A nanobody against a Nevevirus VRR-NUC domain-containing protein

The starting design is a nanobody (VHH) of 116 residues, modelled with all three CDR loops against a VRR-NUC domain-containing protein from Nevevirus. All structures and binding effects described here are computed, and none is measured in the laboratory.

Target sequence: MNEAKFQNTVLKPRIKDTFPGCIVMKNDPNIIQGIPDLTVLYQDKYALLEVKKSRTAPHQPNQDYYIEEVQNMGGYARFVYPENIEEVLADMNLWFNK

Starting design: QVQLVESGGGLVRTGGSLRLSCAASGSISRFGSFKWYRQAPGLQREWIATIYQFGGAKYASSVEGRFTGSRENEETVYLYLNNLEPEDTAVYYCEVEKLASSRLYWGQGTQVTVSS

Here is the predicted structure of the unmutated complex.
């Protein structure tokens, strides 16, 4: 499954089902190179997600940096791919309810 | 470089209990979920538990109700093994994902031996 198909047919529907009423925004990499693909707003928190087609898919410049920076700010940020989607959704549920 | 160390294994009788620990070190980056696996002689490595970043856990059906995972802090998790049976004899491994890179790190394993 390519990255765009995973994002649009699996990940985003699962996010909306798991977090009813959430807002999912696509971030523009042309403005900030390496910014995570998606911002999820839910309740009083946010999560930033960089979407990959697999755990071993290449990372683009600055993607690792922004995941780490958001985590260091105390926010939630992760790479997400088919192999870890259930883990990430469970993690996000715990995060949003903290 | 991330180093992952399991400990707490040993020899126990059937019905006994152990606490395993897994500690990550050598990085100031955040870690995601810790996963526990085990490998009995001659068998494939088996996933047995996931301990999430914020403290929840999920278990394989083979250990659910007997094993309990907990997260001490960002770098350390425990796995409580209760009501052990000879079939639980295995080397127990932990795995962690470094969030900034998605890289997986494995420990060396700790031996659990359950005698009848």

Numbering is sequential along each chain and follows no antibody scheme. In CDR1, Ser29 and Arg30 hydrogen-bond to target Glu68 and the Gln71 backbone, respectively, while Ser33 and Lys35 converge on target Glu87. In CDR2, Tyr52 lies along the helix bearing target Glu87, Ala90 and Leu94, the Gln53 backbone bonds to target Asp91, and Phe54 rests against target Tyr76, Trp95 and Lys98. In CDR3, Glu97 forms a salt bridge with target Arg78, and Leu99, Ser102 and Leu104 meet target Gln71, Phe79 and Arg55, respectively.

Each candidate mutates one binder residue in the reference, the best design up to that point, and is compared with it.

1. Leu104Ile leaves predicted binding essentially unchanged. Both side chains at this CDR3 position lie against target Arg55, so moving the branch point appears to be tolerated. The starting design remains the reference.

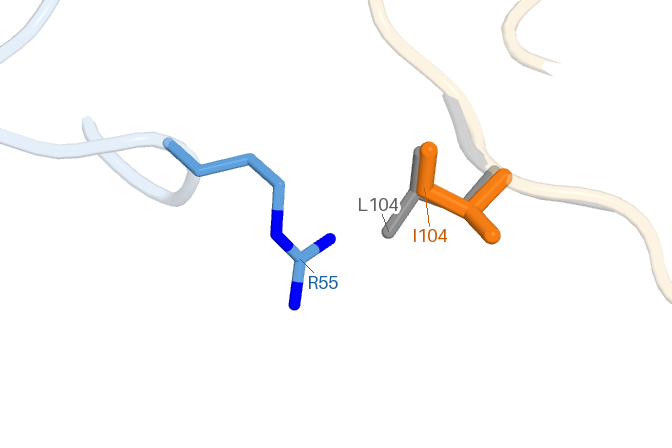
Leu104Ile beside target Arg55, with the old side chain in gray, the new one in orange and target residues in blue. In every panel, a dashed line is a polar contact in that particular model; the description keeps to bonds found in a majority of the models.

2. Phe54Ala greatly improves predicted binding. The CDR2 ring lay against target Tyr76, Trp95 and Lys98; alanine touches Leu94 and Trp95, and its backbone hydrogen-bonds to Asp91 and Lys98. Binder Gln53 gains contact with target Tyr76 and a bond to the Ala77 backbone, while binder Arg30 settles against target Glu68 as Ser29 loses its bond there. Removing bulk probably lets the loop seat more closely. This candidate becomes the reference.

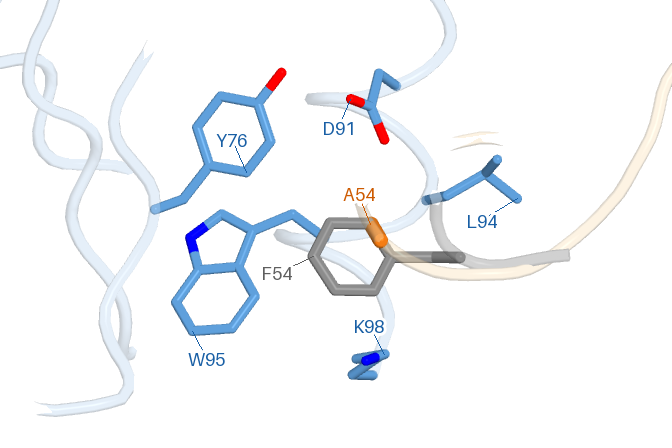
Phe54Ala with target Tyr76, Asp91, Leu94, Trp95 and Lys98.

3. With Ser101Ala, predicted affinity is higher. The CDR3 serine only grazed target His59 and Asp64, whereas the alanine backbone hydrogen-bonds to both. Binder Ser102 also gains a bond to His59, although binder Ala100 loses its own and some nearby packing disappears. A methyl group cannot hydrogen-bond, so the benefit likely comes from how the loop sits. The mutation is carried forward alongside Phe54Ala.

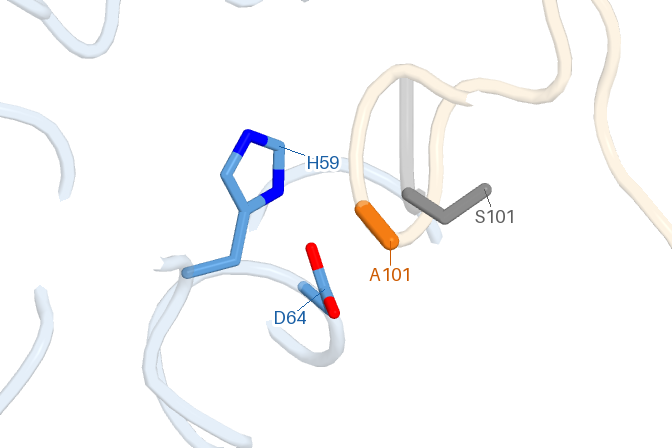
Ser101Ala with target His59 and Asp64.

4. Ala101Thr is expected to hurt. Threonine makes only marginal contact with target His59 and Asp64, losing the backbone bonds of alanine, and binder Ser102 lets go of His59. Both hydroxyl-bearing residues tried here thus seem to suit the loop less well than alanine, which stays.

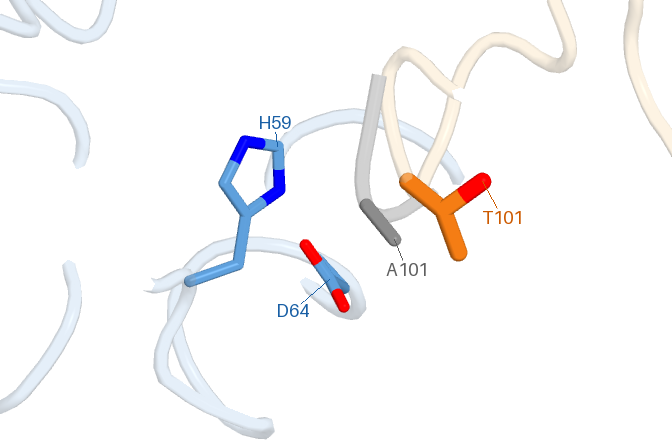
Ala101Thr with target His59 and Asp64.

5. Gly55Tyr makes no appreciable difference to predicted affinity. This CDR2 glycine skims target Leu94, and tyrosine merely brushes Lys98, suggesting a position at the rim with room to spare. Binder Arg30 gains a hydrogen bond to target Asn72 without evident benefit. The reference is unchanged.

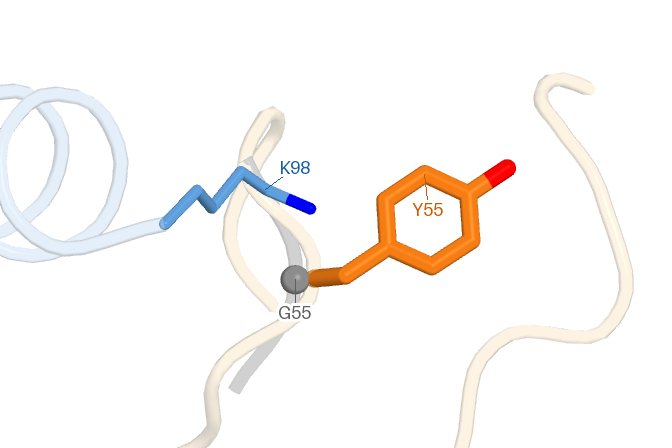
Binder mutation Gly55Tyr near target Lys98.

6. Predicted binding is reduced by Ser102Ala. Removing the CDR3 hydroxyl exchanges a hydrogen bond to target His59 for nonpolar contact with Phe79, and binder Leu99 loses touch with target Ile67. New bonds from CDR1 to target Asn72 and Arg78 apparently do not compensate. Serine is retained.

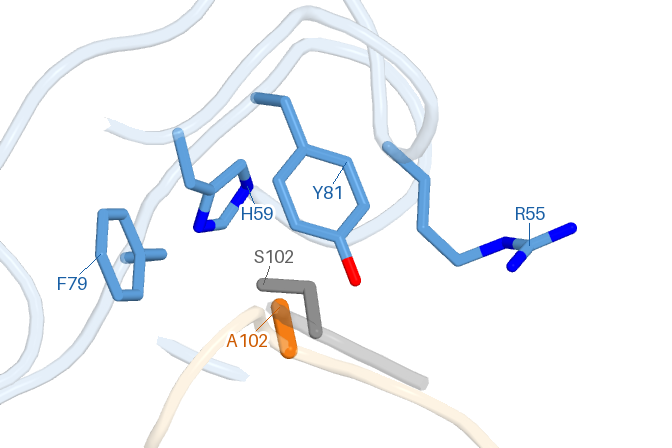
Ser102Ala with target Arg55, His59, Phe79 and Tyr81.

7. Leu104Val gives a much lower predicted affinity. The shorter side chain scarcely reaches target Arg55, which both leucine and isoleucine contact. Because isoleucine shares valine's β-branching, length is the likelier problem: an arginine offers a hydrocarbon stem to a partner that can reach it. Leucine stays.

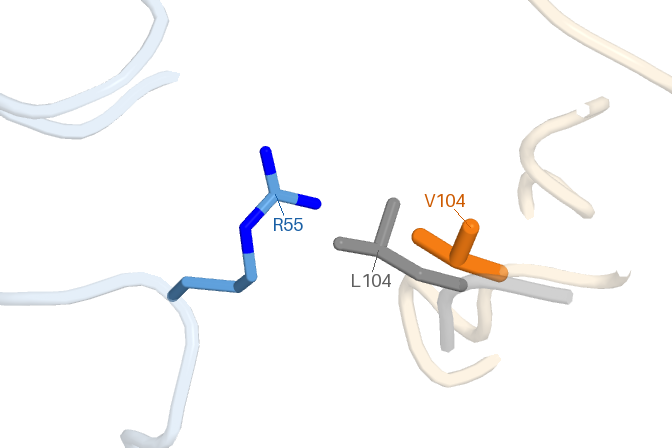
Leu104Val beside target Arg55.

8. For Ala100His, predicted affinity is lower. Alanine and histidine at this CDR3 position both rest against target Asp64, and the imidazole adds no hydrogen bond to it. Binder Arg30 again bonds to target Asn72. The contacts do not explain the decline, and the mutation is dropped.

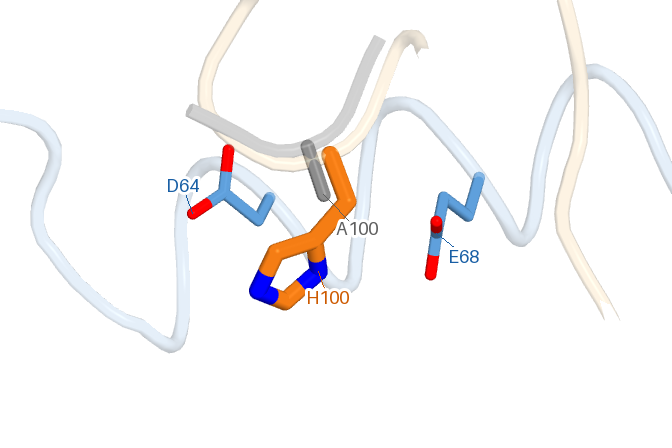
Ala100His with target Asp64 and Glu68.

9. Ala54Ile is expected to hurt considerably. Isoleucine adds contact with target Tyr76 and keeps the backbone bond to Asp91, but forfeits the one to Lys98. Binder Gln53 loses its bond to the target Ala77 backbone and its packing against Arg78. The extra hydrophobic surface seems to come at the cost of loop placement, and alanine is kept.

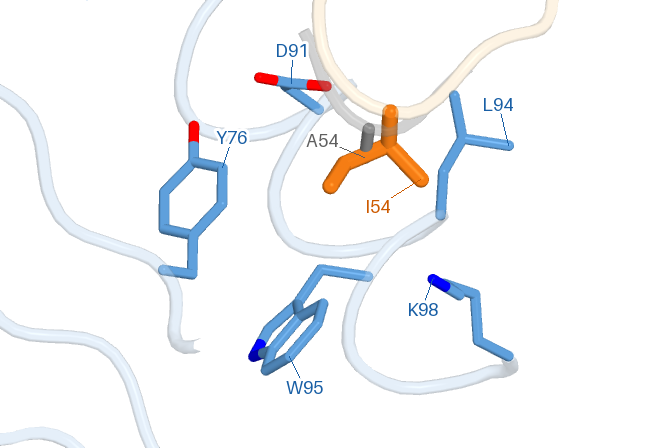
Ala54Ile with target Tyr76, Asp91, Leu94, Trp95 and Lys98.

10. Ser33Thr reduces predicted binding. In CDR1, threonine preserves serine's hydrogen bond to target Glu87, lies against that residue and adds a bond to Arg78. These apparently favorable contacts leave the result unexplained. The reference keeps serine.

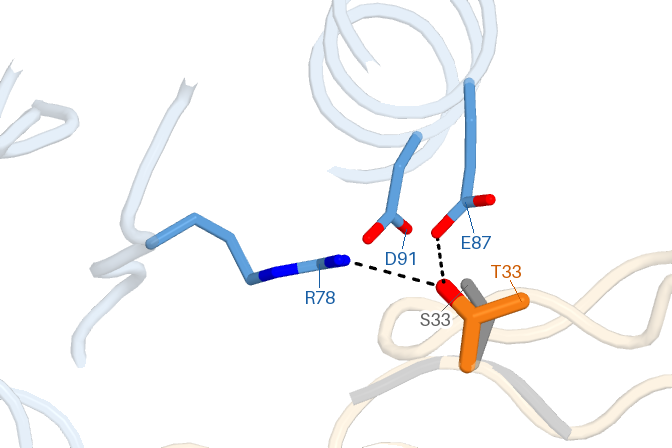
Ser33Thr with target Arg78, Glu87 and Asp91.

11. With Ser102Gly, predicted binding is sharply reduced. Glycine loses the hydrogen bond to target His59 and is only faintly in contact with it and Arg55. Binder Ala101 also loses its backbone bond to target Asp64. Glycine lacks both the hydroxyl and the Phe79 contact that alanine offered, and it may loosen the loop as well. It is not adopted.

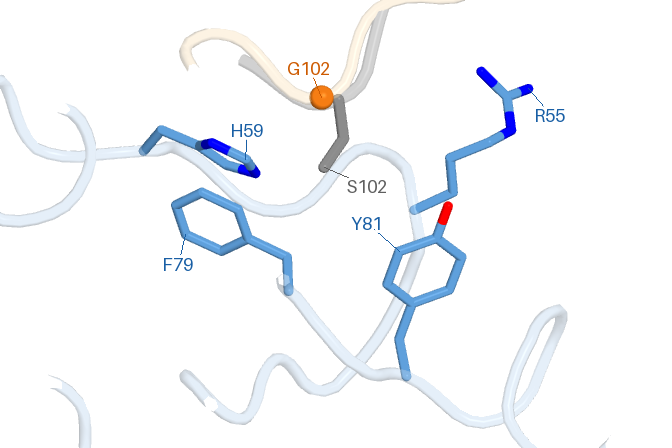
Ser102Gly with target Arg55, His59, Phe79 and Tyr81.

12. Predicted affinity is far lower for Leu99Trp. The indole keeps this CDR3 leucine's contacts with target Ile67 and Gln71 and extends to Glu68. However, binder Gln53 loses its bonds to target Ala77 and Arg78, and the Ala101 backbone releases target His59. The large ring plausibly displaces both CDR2 and CDR3, and leucine remains.

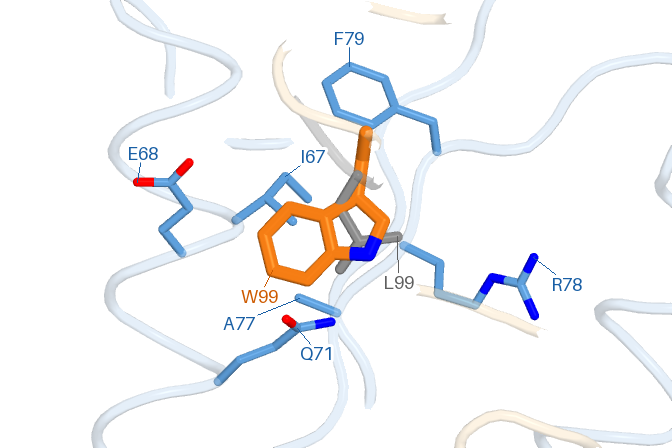
Leu99Trp with target Ile67, Glu68, Gln71, Ala77, Arg78 and Phe79.

13. Ser33Val is expected to hurt. Valine touches target Glu87 but cannot hydrogen-bond to it. Binder Tyr52 loses contact with Glu87, and the bonds from binder Gln53 and Glu97 to target Arg78 and Tyr81, respectively, disappear. Since threonine also fares poorly, the missing hydroxyl is unlikely to be the whole reason; added bulk may matter too. The reference stands.

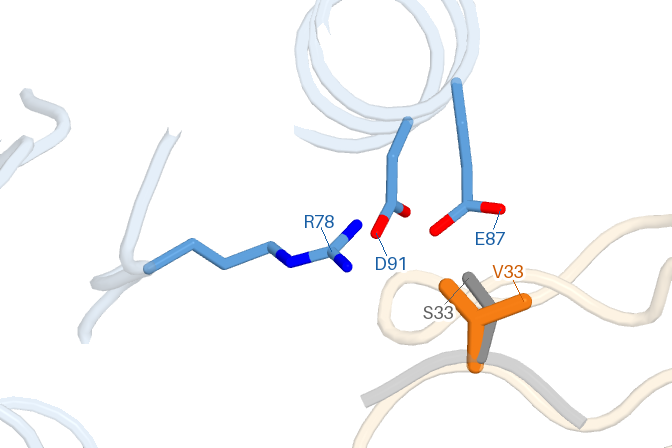
Ser33Val with target Arg78, Glu87 and Asp91.

14. Ala54Phe, which restores the starting residue, greatly reduces predicted binding. The ring returns to target Tyr76, Trp95 and Lys98, the backbone bonds to Asp91 and Lys98 vanish, and binder Gln53 releases target Ala77 and Arg78. The advantage of alanine therefore persists with Ala101 present, and it is retained.

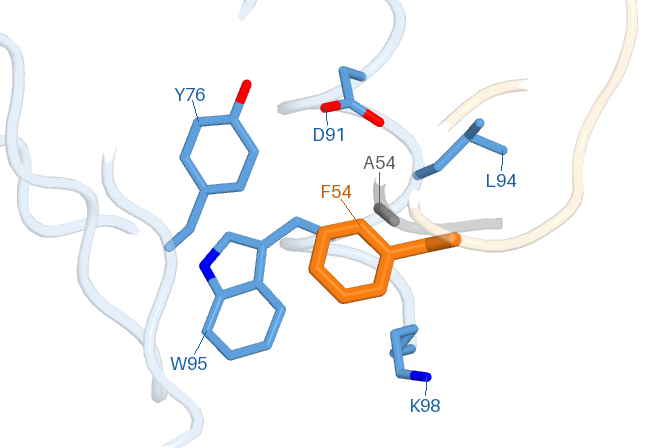
Ala54Phe with target Tyr76, Asp91, Leu94, Trp95 and Lys98.

15. Ala54Gly lowers predicted affinity by a wide margin. The backbone bond to target Asp91 survives, but the Lys98 bond and the contacts with Leu94 and Trp95 are lost, as is the hold of binder Gln53 on target Ala77 and Arg78. Smallness alone is evidently insufficient. The methyl group probably anchors the loop against the helix, and alanine stays.

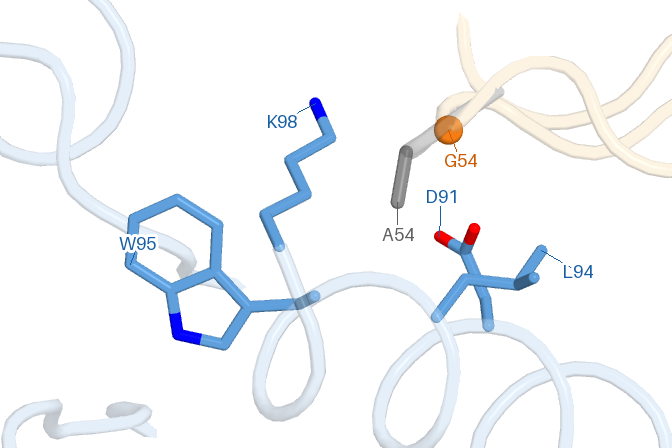
Ala54Gly with target Asp91, Leu94, Trp95 and Lys98.

16. Glu97Tyr is expected to hurt badly. The CDR3 glutamate forms a salt bridge with target Arg78 and a hydrogen bond to Tyr81, while tyrosine simply leans on Arg78. The mutation removes a negative charge near target Glu87, but that relief appears small beside the lost polar pairings. Glutamate is kept.

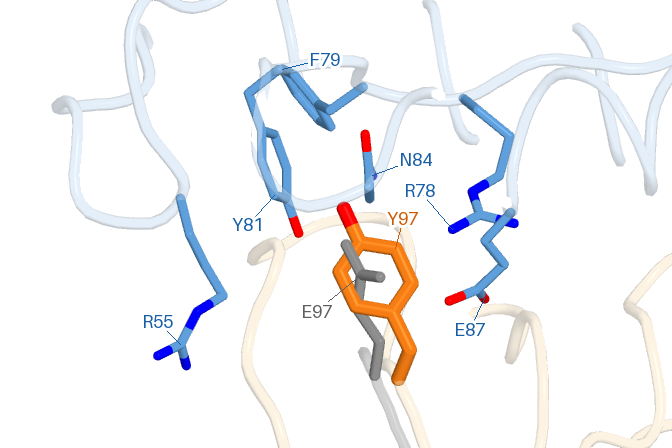
Glu97Tyr with target Arg55, Arg78, Phe79, Tyr81, Asn84 and Glu87.

17. Ser33Trp gives a lower predicted affinity. Tryptophan spreads across target Arg78, Asn84, Glu87, Val88 and Asp91, and hydrogen-bonds to Asp91 in place of Glu87. Binder Tyr52, Gln53 and Glu97 lose interactions with target Ala90, Arg78 and Tyr81, respectively, suggesting that the ring crowds its neighbors. Serine remains.

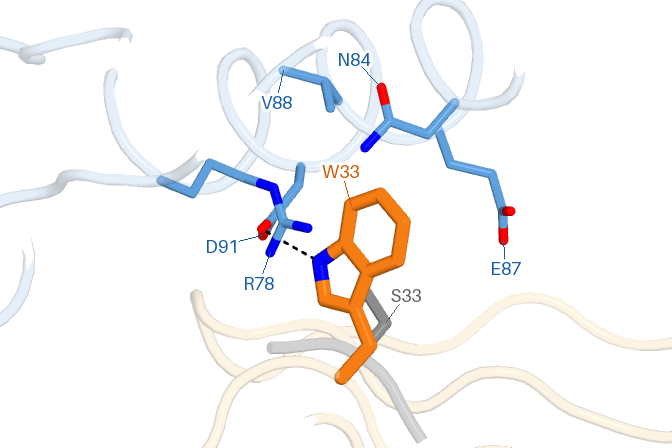
Ser33Trp with target Arg78, Asn84, Glu87, Val88 and Asp91.

18. Predicted binding is greatly reduced with Ala54Leu. Like isoleucine, leucine touches target Tyr76, Asp91, Leu94 and Trp95 but lacks the backbone bond to Lys98. Binder Tyr52 loses contact with target Asp91 and Leu94, Gln53 releases target Ala77, and binder Lys35 comes near the like-charged target Arg55. Excess bulk again seems to unseat CDR2, and the reference is unchanged.

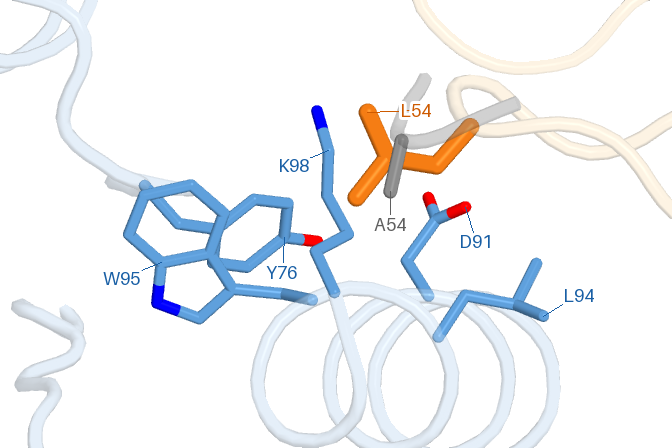
Ala54Leu with target Tyr76, Asp91, Leu94, Trp95 and Lys98.

The best design overall is candidate 3, Phe54Ala + Ser101Ala. Its predicted binding is greatly improved over the start, and its interface is modelled with confidence.

Final design: QVQLVESGGGLVRTGGSLRLSCAASGSISRFGSFKWYRQAPGLQREWIATIYQAGGAKYASSVEGRFTGSRENEETVYLYLNNLEPEDTAVYYCEVEKLAASRLYWGQGTQVTVSS

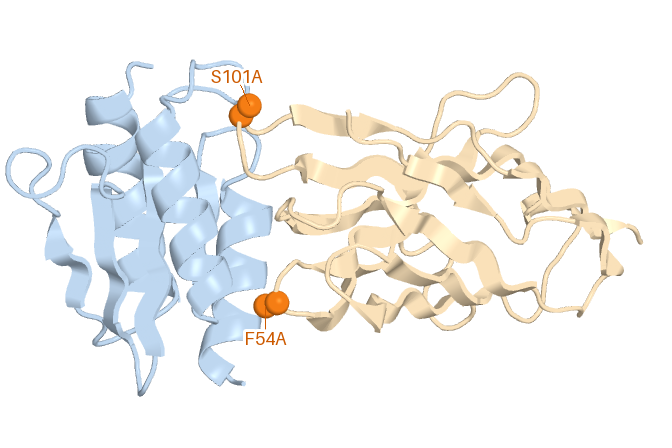
The final complex, with the target in pale blue, the binder in pale orange and the side chains that differ from the start as orange spheres.

For this target, the predictions favor closely seated loops that can hydrogen-bond through their backbones. Binder position 54 wants alanine, with its methyl against target Leu94 and Trp95 and its backbone bonded to Asp91 and Lys98. Every alternative tried there, larger or smaller, lacks both the Lys98 bond and the bond from binder Gln53 to target Ala77. Position 101 likewise favors alanine, its backbone engaging target His59 and Asp64.

The favored polar side chains are Glu97 for target Arg78 and Tyr81, Ser102 for target His59, and Ser33 for target Glu87. Position 99 prefers leucine to tryptophan against target Ile67 and Gln71, and position 104 needs the reach of leucine or isoleucine to meet target Arg55. Binder Arg30, Lys35, Tyr52 and Gln53 also carry the modelled interface, although no substitution tests them.

The predictions argue against enlarging binder positions 33, 54, 99, 100 and 101, placing glycine at 54 or 102, shortening 104, and giving up the salt bridge at 97. A larger side chain that touches more of this target often does so at the expense of its neighbors' hydrogen bonds.